Interviewer: The site on this AsnC family transcriptional regulator, from the Terrabacteria group, mixes greasy helical side chains, charges of both signs and a strand with backbone groups available for hydrogen bonding. How can a nanobody satisfy all of these at once?

The target sequence is: MVKSLVDYKLDDTDRVLLELLQQEAHLSNVDLARRINLSPPATHARVKRLEEAGIIERYVTILNKDRLGFDLLCFIYVGMNAHQRKHIDFFQEKVVRMPEVLECHHVTGEYDYILKVLLKNSHDLKTFIVENLSALPSVTRIQTSVSYGEVKSSTALPIQKEEL

The starting nanobody is: QVQLQESGGGLVQPGGSLRLSCAASGSIGSFLLMGWYRQTPGNQRELVATITDEGSIRYADSLKGRFTISRENAENTVYLQMNSLKPEDTAIYYCKYAEEIENGEIDAYWGQGTQVTVSS

A model of the two together, with the target as the first chain:
Amino acid sequence: MVKSLVDYKLDDTDRVLLELLQQEAHLSNVDLARRINLSPPATHARVKRLEEAGIIERYVTILNKDRLGFDLLCFIYVGMNAHQRKHIDFFQEKVVRMPEVLECHHVTGEYDYILKVLLKNSHDLKTFIVENLSALPSVTRIQTSVSYGEVKSSTALPIQKEEL
Amino acid sequence: QVQLQESGGGLVQPGGSLRLSCAASGSIGSFLLMGWYRQTPGNQRELVATITDEGSIRYADSLKGRFTISRENAENTVYLQMNSLKPEDTAIYYCKYAEEIENGEIDAYWGQGTQVTVSS
Repeated sequence: MVKSLVDYKLDDTDRVLLELLQQEAHLSNVDLARRINLSPPATHARVKRLEEAGIIERYVTILNKDRLGFDLLCFIYVGMNAHQRKHIDFFQEKVVRMPEVLECHHVTGEYDYILKVLLKNSHDLKTFIVENLSALPSVTRIQTSVSYGEVKSSTALPIQKEEL
Repeated sequence: QVQLQESGGGLVQPGGSLRLSCAASGSIGSFLLMGWYRQTPGNQRELVATITDEGSIRYADSLKGRFTISRENAENTVYLQMNSLKPEDTAIYYCKYAEEIENGEIDAYWGQGTQVTVSS
């Protein structure tokens, strides 16, 4: 793994291409080529190289949660009484299977984990916290912060003029 | 703060029954969940049965039909009726109590455990 890591240097064209893809990944190869002033085959070759080098990790579609009825975004802080590897593995195994959980981070500080959770309403939140989290054997503290709104939510990395 | 008093464990023959009880005292918040978990040596503590403030009950899939959880609200006491006991039910049984305190924080507490032994 470490020795297979490519020291890939992005040129200016790669950087423009990555910026376009982070904003409009649905653009056809022909449209991408027009934007960067290259032929479609040259553009395809560059994108493929970026994918093979692992610079482009994956493509995903971002859905409008509000139009789909997911009205409640929460950050849930979880404290645990057991930090042995076996108990940590069990908690993580359960959490990764919960579709309501968009992110789970093992963090420093007063709590052990922060979960980003998306739910339809407050009834679903109470059910999730009480039945899905507090019932887990290792969980001893839960603190919930309900999001009033996303001031900024971006997947875009700042790669212009800079290295990865 | 919250103290849990467990009782009702012991030795029983296969096919027998036991009733566990757990009383919570020193609560400063609003009840959310009480329940029973069990642990055998070398294994993780696993859910047996829980009951919530809204009366929702959950059982471990393998125990469904043999165990019944109930709660006495006035005394913050939970019971586990265990019927048709099998040797694989041998474990230390722990009571858990969870409550909501200020600012939506939830705290959970464990009892010291009561031994249940099912042997022929």

Designer: Every structure here, and every verdict on whether binding rises, falls or holds, comes from computation, not measurement. Numbering runs sequentially along each chain and follows no antibody scheme. At the outset, the binder's CDR2 loop meets the target helix bearing Lys126, Val130 and Glu131, while CDR3 runs beside the target strand from Thr140 to Gln143. Each trial is compared with the parent sequence, the best design up to that point.

Interviewer: What does Thr52Ile do in CDR2?

Designer: Computed binding goes down. Thr52 rests against the target's Val130, so isoleucine might seem a natural partner, but the variant cannot be placed reliably on the target. Extra bulk or the missing hydroxyl may be responsible.

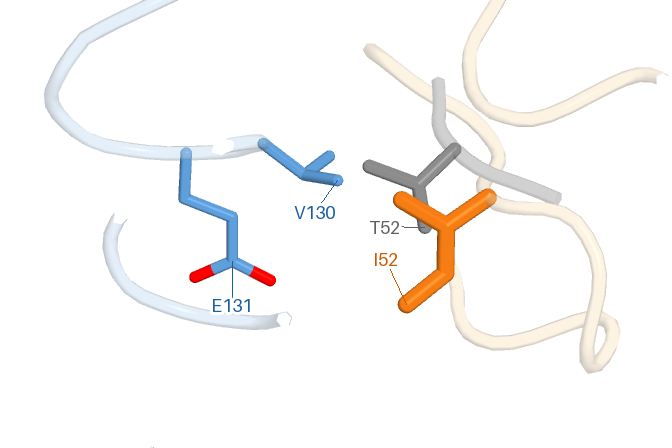
Thr52Ile beside target Val130 and Glu131, with the old side chain gray, the new one orange and target residues blue. These views use one predicted model apiece and draw its polar contacts as dashes; only those that persist from model to model count as bonds in the text.

Interviewer: And Asp53Glu/Glu54Ser/Lys96Asn?

Designer: That design is less likely to bind, by the model. In the parent sequence, both acids form salt bridges with target Lys126, and Lys96 donates hydrogen bonds to the backbone of target Ser134, Leu136 and Val139. Serine lacks the charge and asparagine the reach, but with no trustworthy structure and simultaneous replacements, the cause stays open.

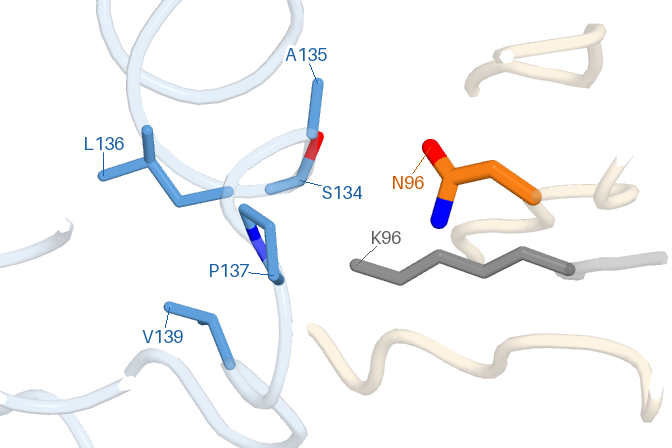
Lys96Asn with the target stretch from Ser134 to Pro137, and Val139.

Interviewer: How does Ile106Leu/Ala108Val fare in CDR3?

Designer: It lowers computed binding. Ile106 and Ala108 pair backbone to backbone with target Ile142 and Thr140, respectively, and also nestle against them. No dependable binding arrangement emerges afterward; perhaps the altered branching crowds this pairing.

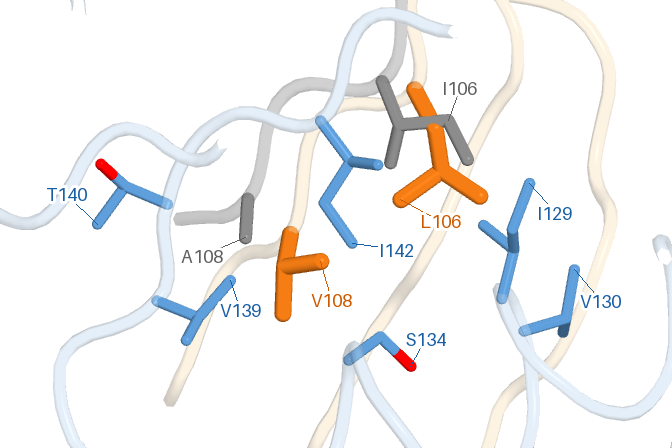
Ile106Leu/Ala108Val among target residues including Ile129, Thr140 and Ile142.

Interviewer: What about Asp53Ser/Ile106Arg/Asp107Tyr?

Designer: Computed binding falls. The binder gives up acids that pair with target Lys126 and Arg141, and puts a charge where isoleucine meets the target's nonpolar Ile142. Any of these could matter, and the new geometry is too uncertain to say which.

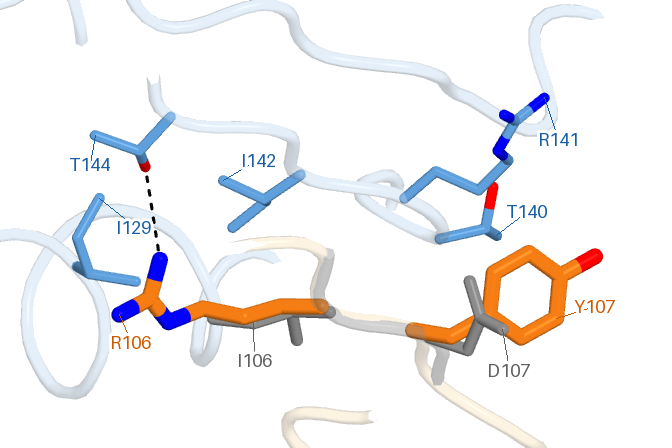
Ile106Arg/Asp107Tyr near target Ile129, Arg141 and Ile142.

Interviewer: What happens with Asp53Asn/Asp107Ser?

Designer: By the model, the nanobody is less likely to bind. Both replacements are polar but neutral, so neither can keep a salt bridge to target Lys126 or Arg141. That is a plausible cost, though no convincing complex is available to confirm it.

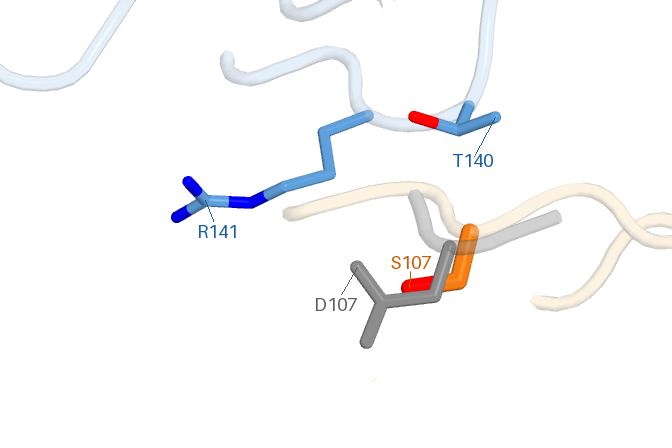
Asp107Ser beside target Thr140 and Arg141.

Interviewer: And Asp107Tyr alone?

Designer: Computed binding goes up, and Tyr107 enters the parent sequence. The salt bridge to target Arg141 gives way to tyrosine lying against that residue, and aromatic rings generally suit arginine's flat, charged end. Nearby, binder Glu105 gains a hydrogen bond to target Tyr111 and contact with target Gln143, while binder Asn103 loses its backbone hydrogen bond to Gln143. The earlier decline with tyrosine therefore probably arises from the accompanying replacements.

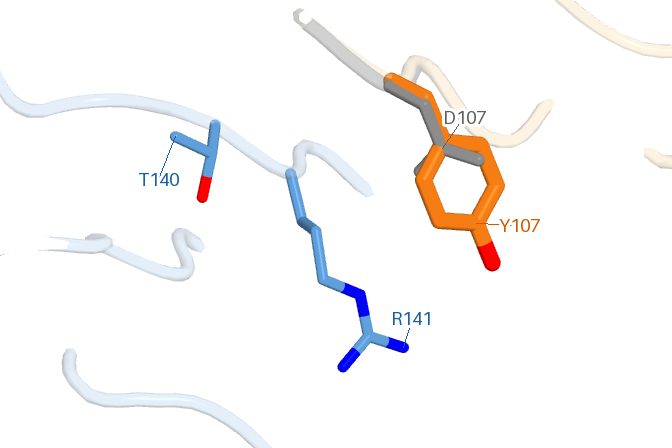
Asp107Tyr beside target Thr140 and Arg141.

Interviewer: What comes of Lys96Asn/Gly104Asp?

Designer: A drop in computed binding. Asn96 only grazes target Ser134 and Ala135, losing lysine's hydrogen bonds to the backbone, while Asp104 stays at the fringe of the strand, as glycine does. Other contacts shift: binder Arg58 gains a salt bridge to target Glu131, but binder Tyr37 loses its hydrogen bond to target Ala135. Losing lysine seems the likelier cause, though it is not isolated.

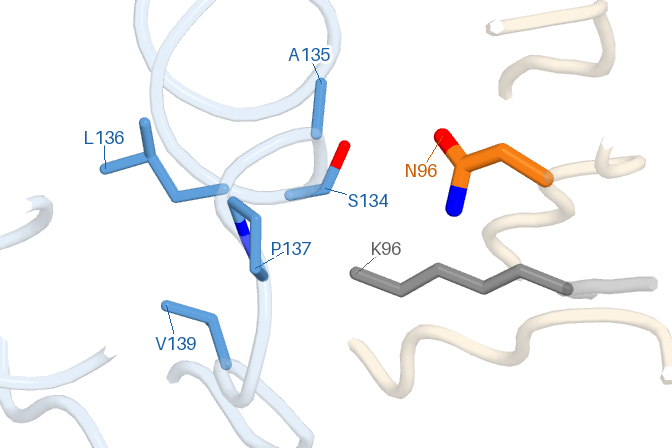
Lys96Asn near target Ser134, Ala135, Leu136 and Val139.

Interviewer: How about Ser56Tyr/Tyr107Phe?

Designer: This variant is less likely to bind, by the model. Ser56's hydrogen bond to target Glu131 disappears, and Tyr56 merely brushes target His123. Phe107 still lies against target Arg141, while binder Lys96 loses its bond to target Val139. The change at 56 may explain the decline, but removing the hydroxyl at 107 could contribute.

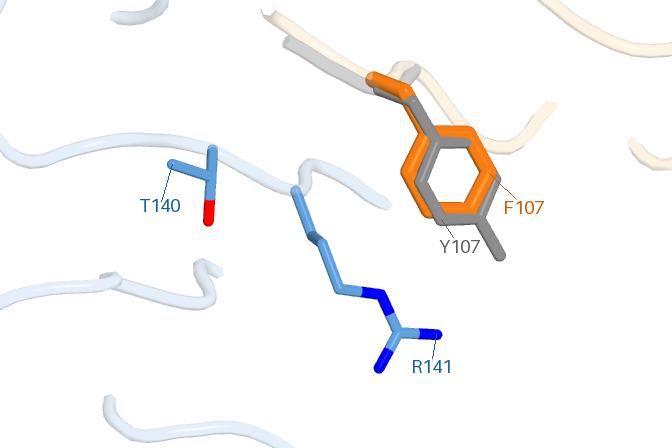
Tyr107Phe alongside target Thr140 and Arg141.

Interviewer: What does Ser56Arg/Arg58Asn/Ala108Gly do?

Designer: It raises computed binding, and all three replacements are carried forward. Arg56 lies along target Glu131 and forms a salt bridge where serine offers a hydrogen bond. Asn58 gives up Arg58's bond to that glutamate's backbone. Gly108 keeps the backbone pairing with target Thr140 without alanine's packing. A better placed positive charge is an attractive explanation, but the gain belongs to the set.

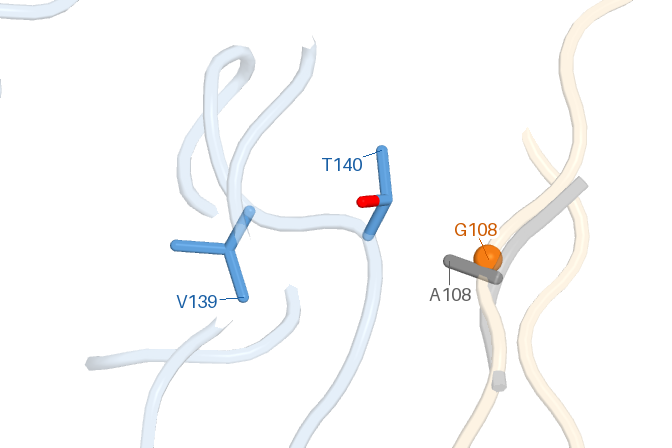
Ala108Gly next to target Val139 and Thr140.

Interviewer: And Arg56Lys?

Designer: Computed binding is essentially unchanged, so Arg56 stays. Lysine preserves both the salt bridge and the close fit with target Glu131, although binder Thr52 loses touch with that residue. Apparently either long, positive side chain serves.

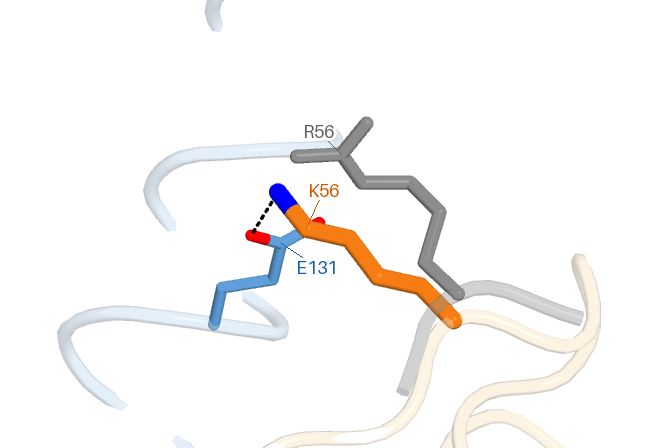
Arg56Lys with target Glu131.

Interviewer: What about Thr52Ala/Lys96Arg/Tyr107Asp?

Designer: The design is far less likely to bind, by the model. It trims a side chain touching target Val130 and Glu131, swaps lysine's compact tip for a broader one at the target backbone, and takes the ring away from target Arg141. Reversing the tyrosine gain probably contributes, but no reliable structure emerges, and the effects cannot be separated.

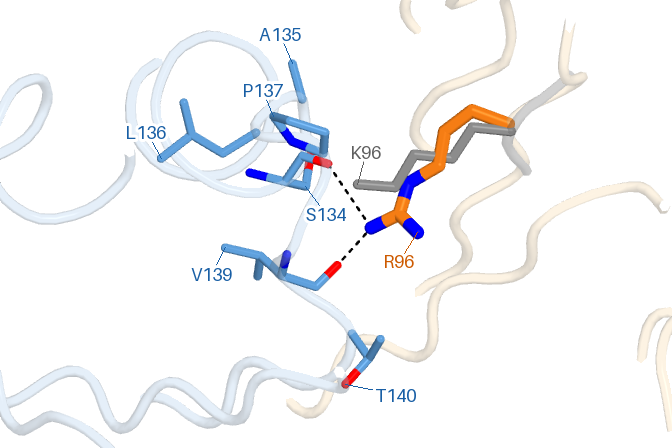
Lys96Arg among target residues including Ser134, Leu136 and Val139.

Interviewer: How does Glu54Pro fare?

Designer: Computed binding goes down sharply. The salt bridge to target Lys126 is lost, and proline makes no lasting contact in return. Proline also restricts the backbone and removes its amide hydrogen, which may disturb CDR2 beyond the loss of charge.

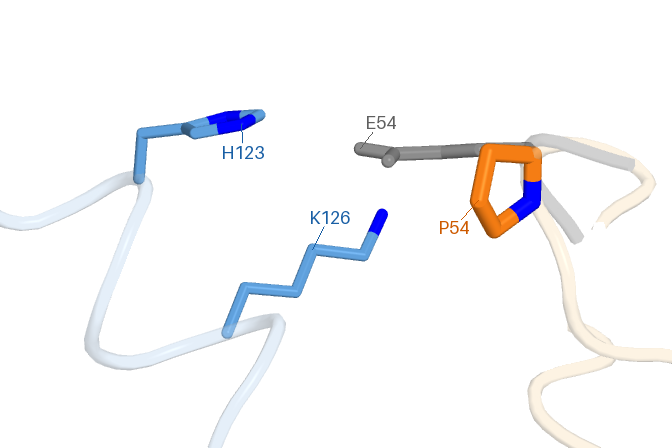
Glu54Pro near target His123 and Lys126.

Interviewer: What happens with Ile101Leu?

Designer: Computed binding holds about level, and the parent sequence stays. Neither side chain at this CDR3 position consistently reaches the target, which fits the indifference.

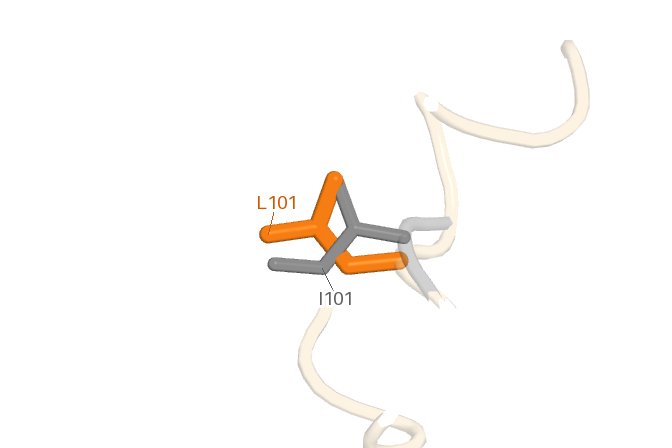
Ile101Leu, with no target residue near enough to draw.

Interviewer: And Thr52Ala alone?

Designer: The model makes it less likely to bind. Threonine sits against target Val130 and Glu131, whereas alanine scarcely reaches Val130. A new contact between binder Leu33 and target Ser134 evidently does not compensate. Since isoleucine also fares worse, threonine's intermediate size or its hydroxyl may suit this partly polar spot.

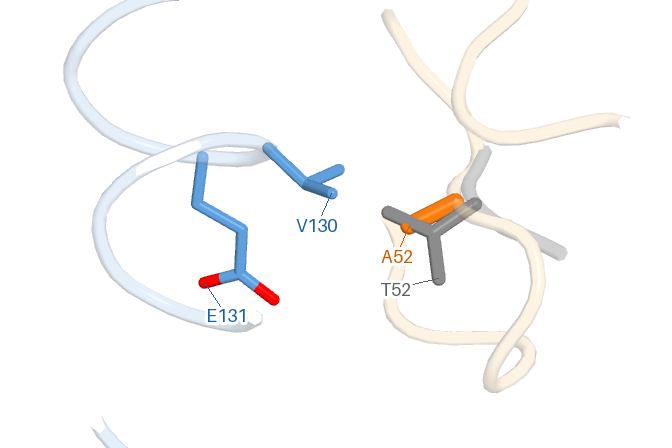
Thr52Ala beside target Val130 and Glu131.

Interviewer: What comes of Glu54Phe/Ala98Ser/Ile106Tyr?

Designer: Little change in computed binding, so none is kept. Phe54 exchanges the salt bridge for packing against target Lys126, Val130 and Glu131. Tyr106 retains the backbone pairing with target Ile142 and also reaches target Ile129, while Ser98, like alanine, only skims target Ser134. Binder Gly104 gains hydrogen bonding to target Thr144, but binder Glu105 loses its polar links to target Tyr111 and Arg141. Gains and losses may cancel.

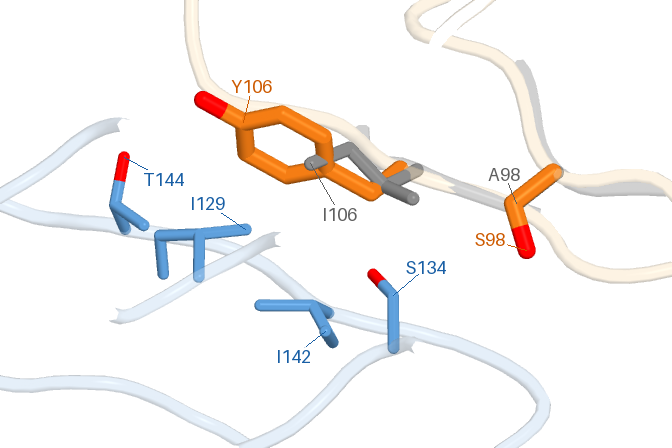
Ala98Ser/Ile106Tyr with target Ile129, Ser134, Ile142 and Thr144.

Interviewer: How about Ile57Thr/Glu99Gln?

Designer: It is more likely to bind, by the model, and both replacements join the parent sequence. Neither position holds a contact with the target, before or after. Elsewhere, binder Leu33 and Tyr107 gain contact with target Ser134 and Thr140, respectively, while binder Thr52 leaves target Val130 and binder Glu105 leaves target Gln143. These contacts do not clearly explain the gain.

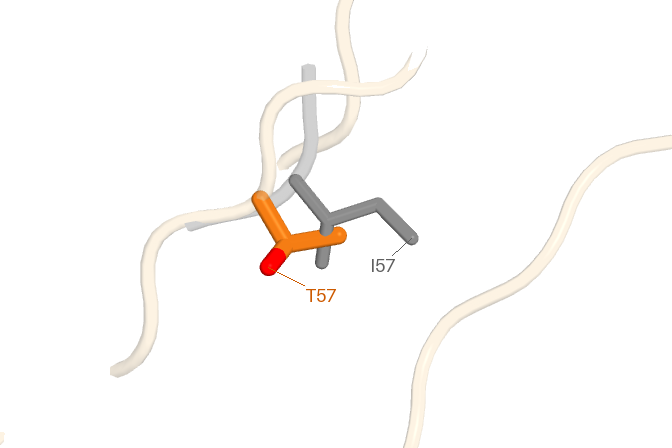
Ile57Thr, with no target residue near enough to draw.

Interviewer: What does Glu54Arg do?

Designer: Computed binding goes down. A salt bridge with target Lys126 becomes a close approach of positive charges, so repulsion is the likely reason.

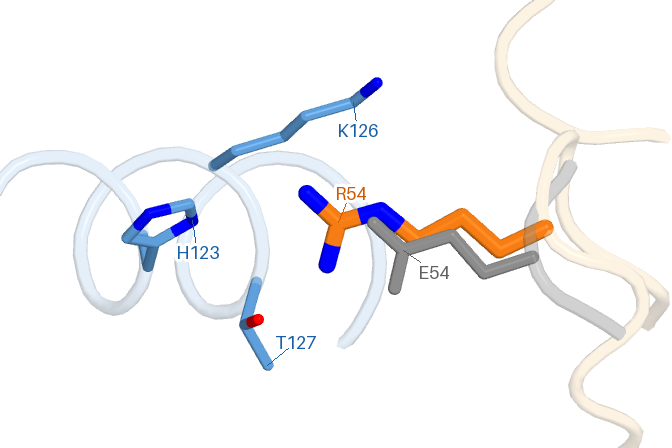
Glu54Arg near target His123, Lys126 and Thr127.

Interviewer: Which design comes out best overall?

Designer: The one carrying Ser56Arg/Ile57Thr/Arg58Asn/Glu99Gln/Asp107Tyr/Ala108Gly. By the model, it is far more likely to bind than the starting nanobody, although confidence in its interface is moderate.

Its sequence is: QVQLQESGGGLVQPGGSLRLSCAASGSIGSFLLMGWYRQTPGNQRELVATITDEGRTNYADSLKGRFTISRENAENTVYLQMNSLKPEDTAIYYCKYAQEIENGEIYGYWGQGTQVTVSS

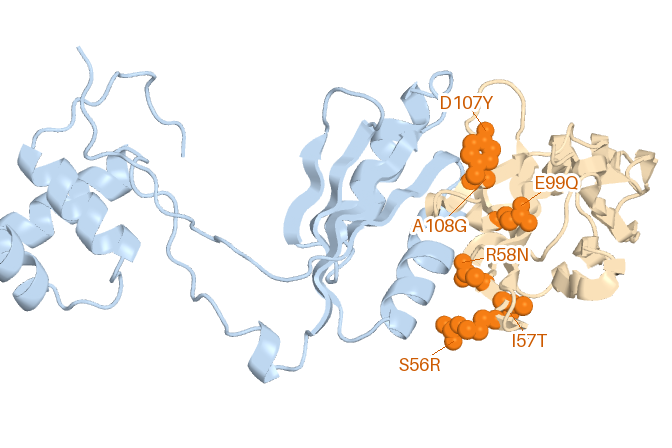
The whole final complex, with the target pale blue, the binder pale orange and side chains that differ from the start as orange spheres.

Interviewer: So what does this target want from a binder?

Designer: Along the helix, the predictions favor matched charges: acids at binder positions 53 and 54 facing target Lys126, and arginine or lysine at binder position 56 facing target Glu131, with threonine kept at 52. Phenylalanine at 54 is tolerated in one combination, so that acid may be replaceable where other contacts compensate.

Along the strand, they favor backbone pairing from binder positions 106 and 108, with isoleucine and glycine there in the best design, and Tyr107 against target Arg141, which binder Glu105 also engages. Between helix and strand, binder Lys96 bonds to the target backbone and looks worth keeping, though it is only ever replaced alongside other residues. The binder's Leu32, Leu33, Tyr37, Leu47 and Trp110, never varied, cover the nonpolar surface of target Val130, Ala135 and Pro137.

The predictions argue against proline or arginine at binder position 54 and isoleucine or alanine at 52. Less directly, from combined replacements, they discourage changing Asp53 or Lys96, putting arginine at 106, or enlarging position 108.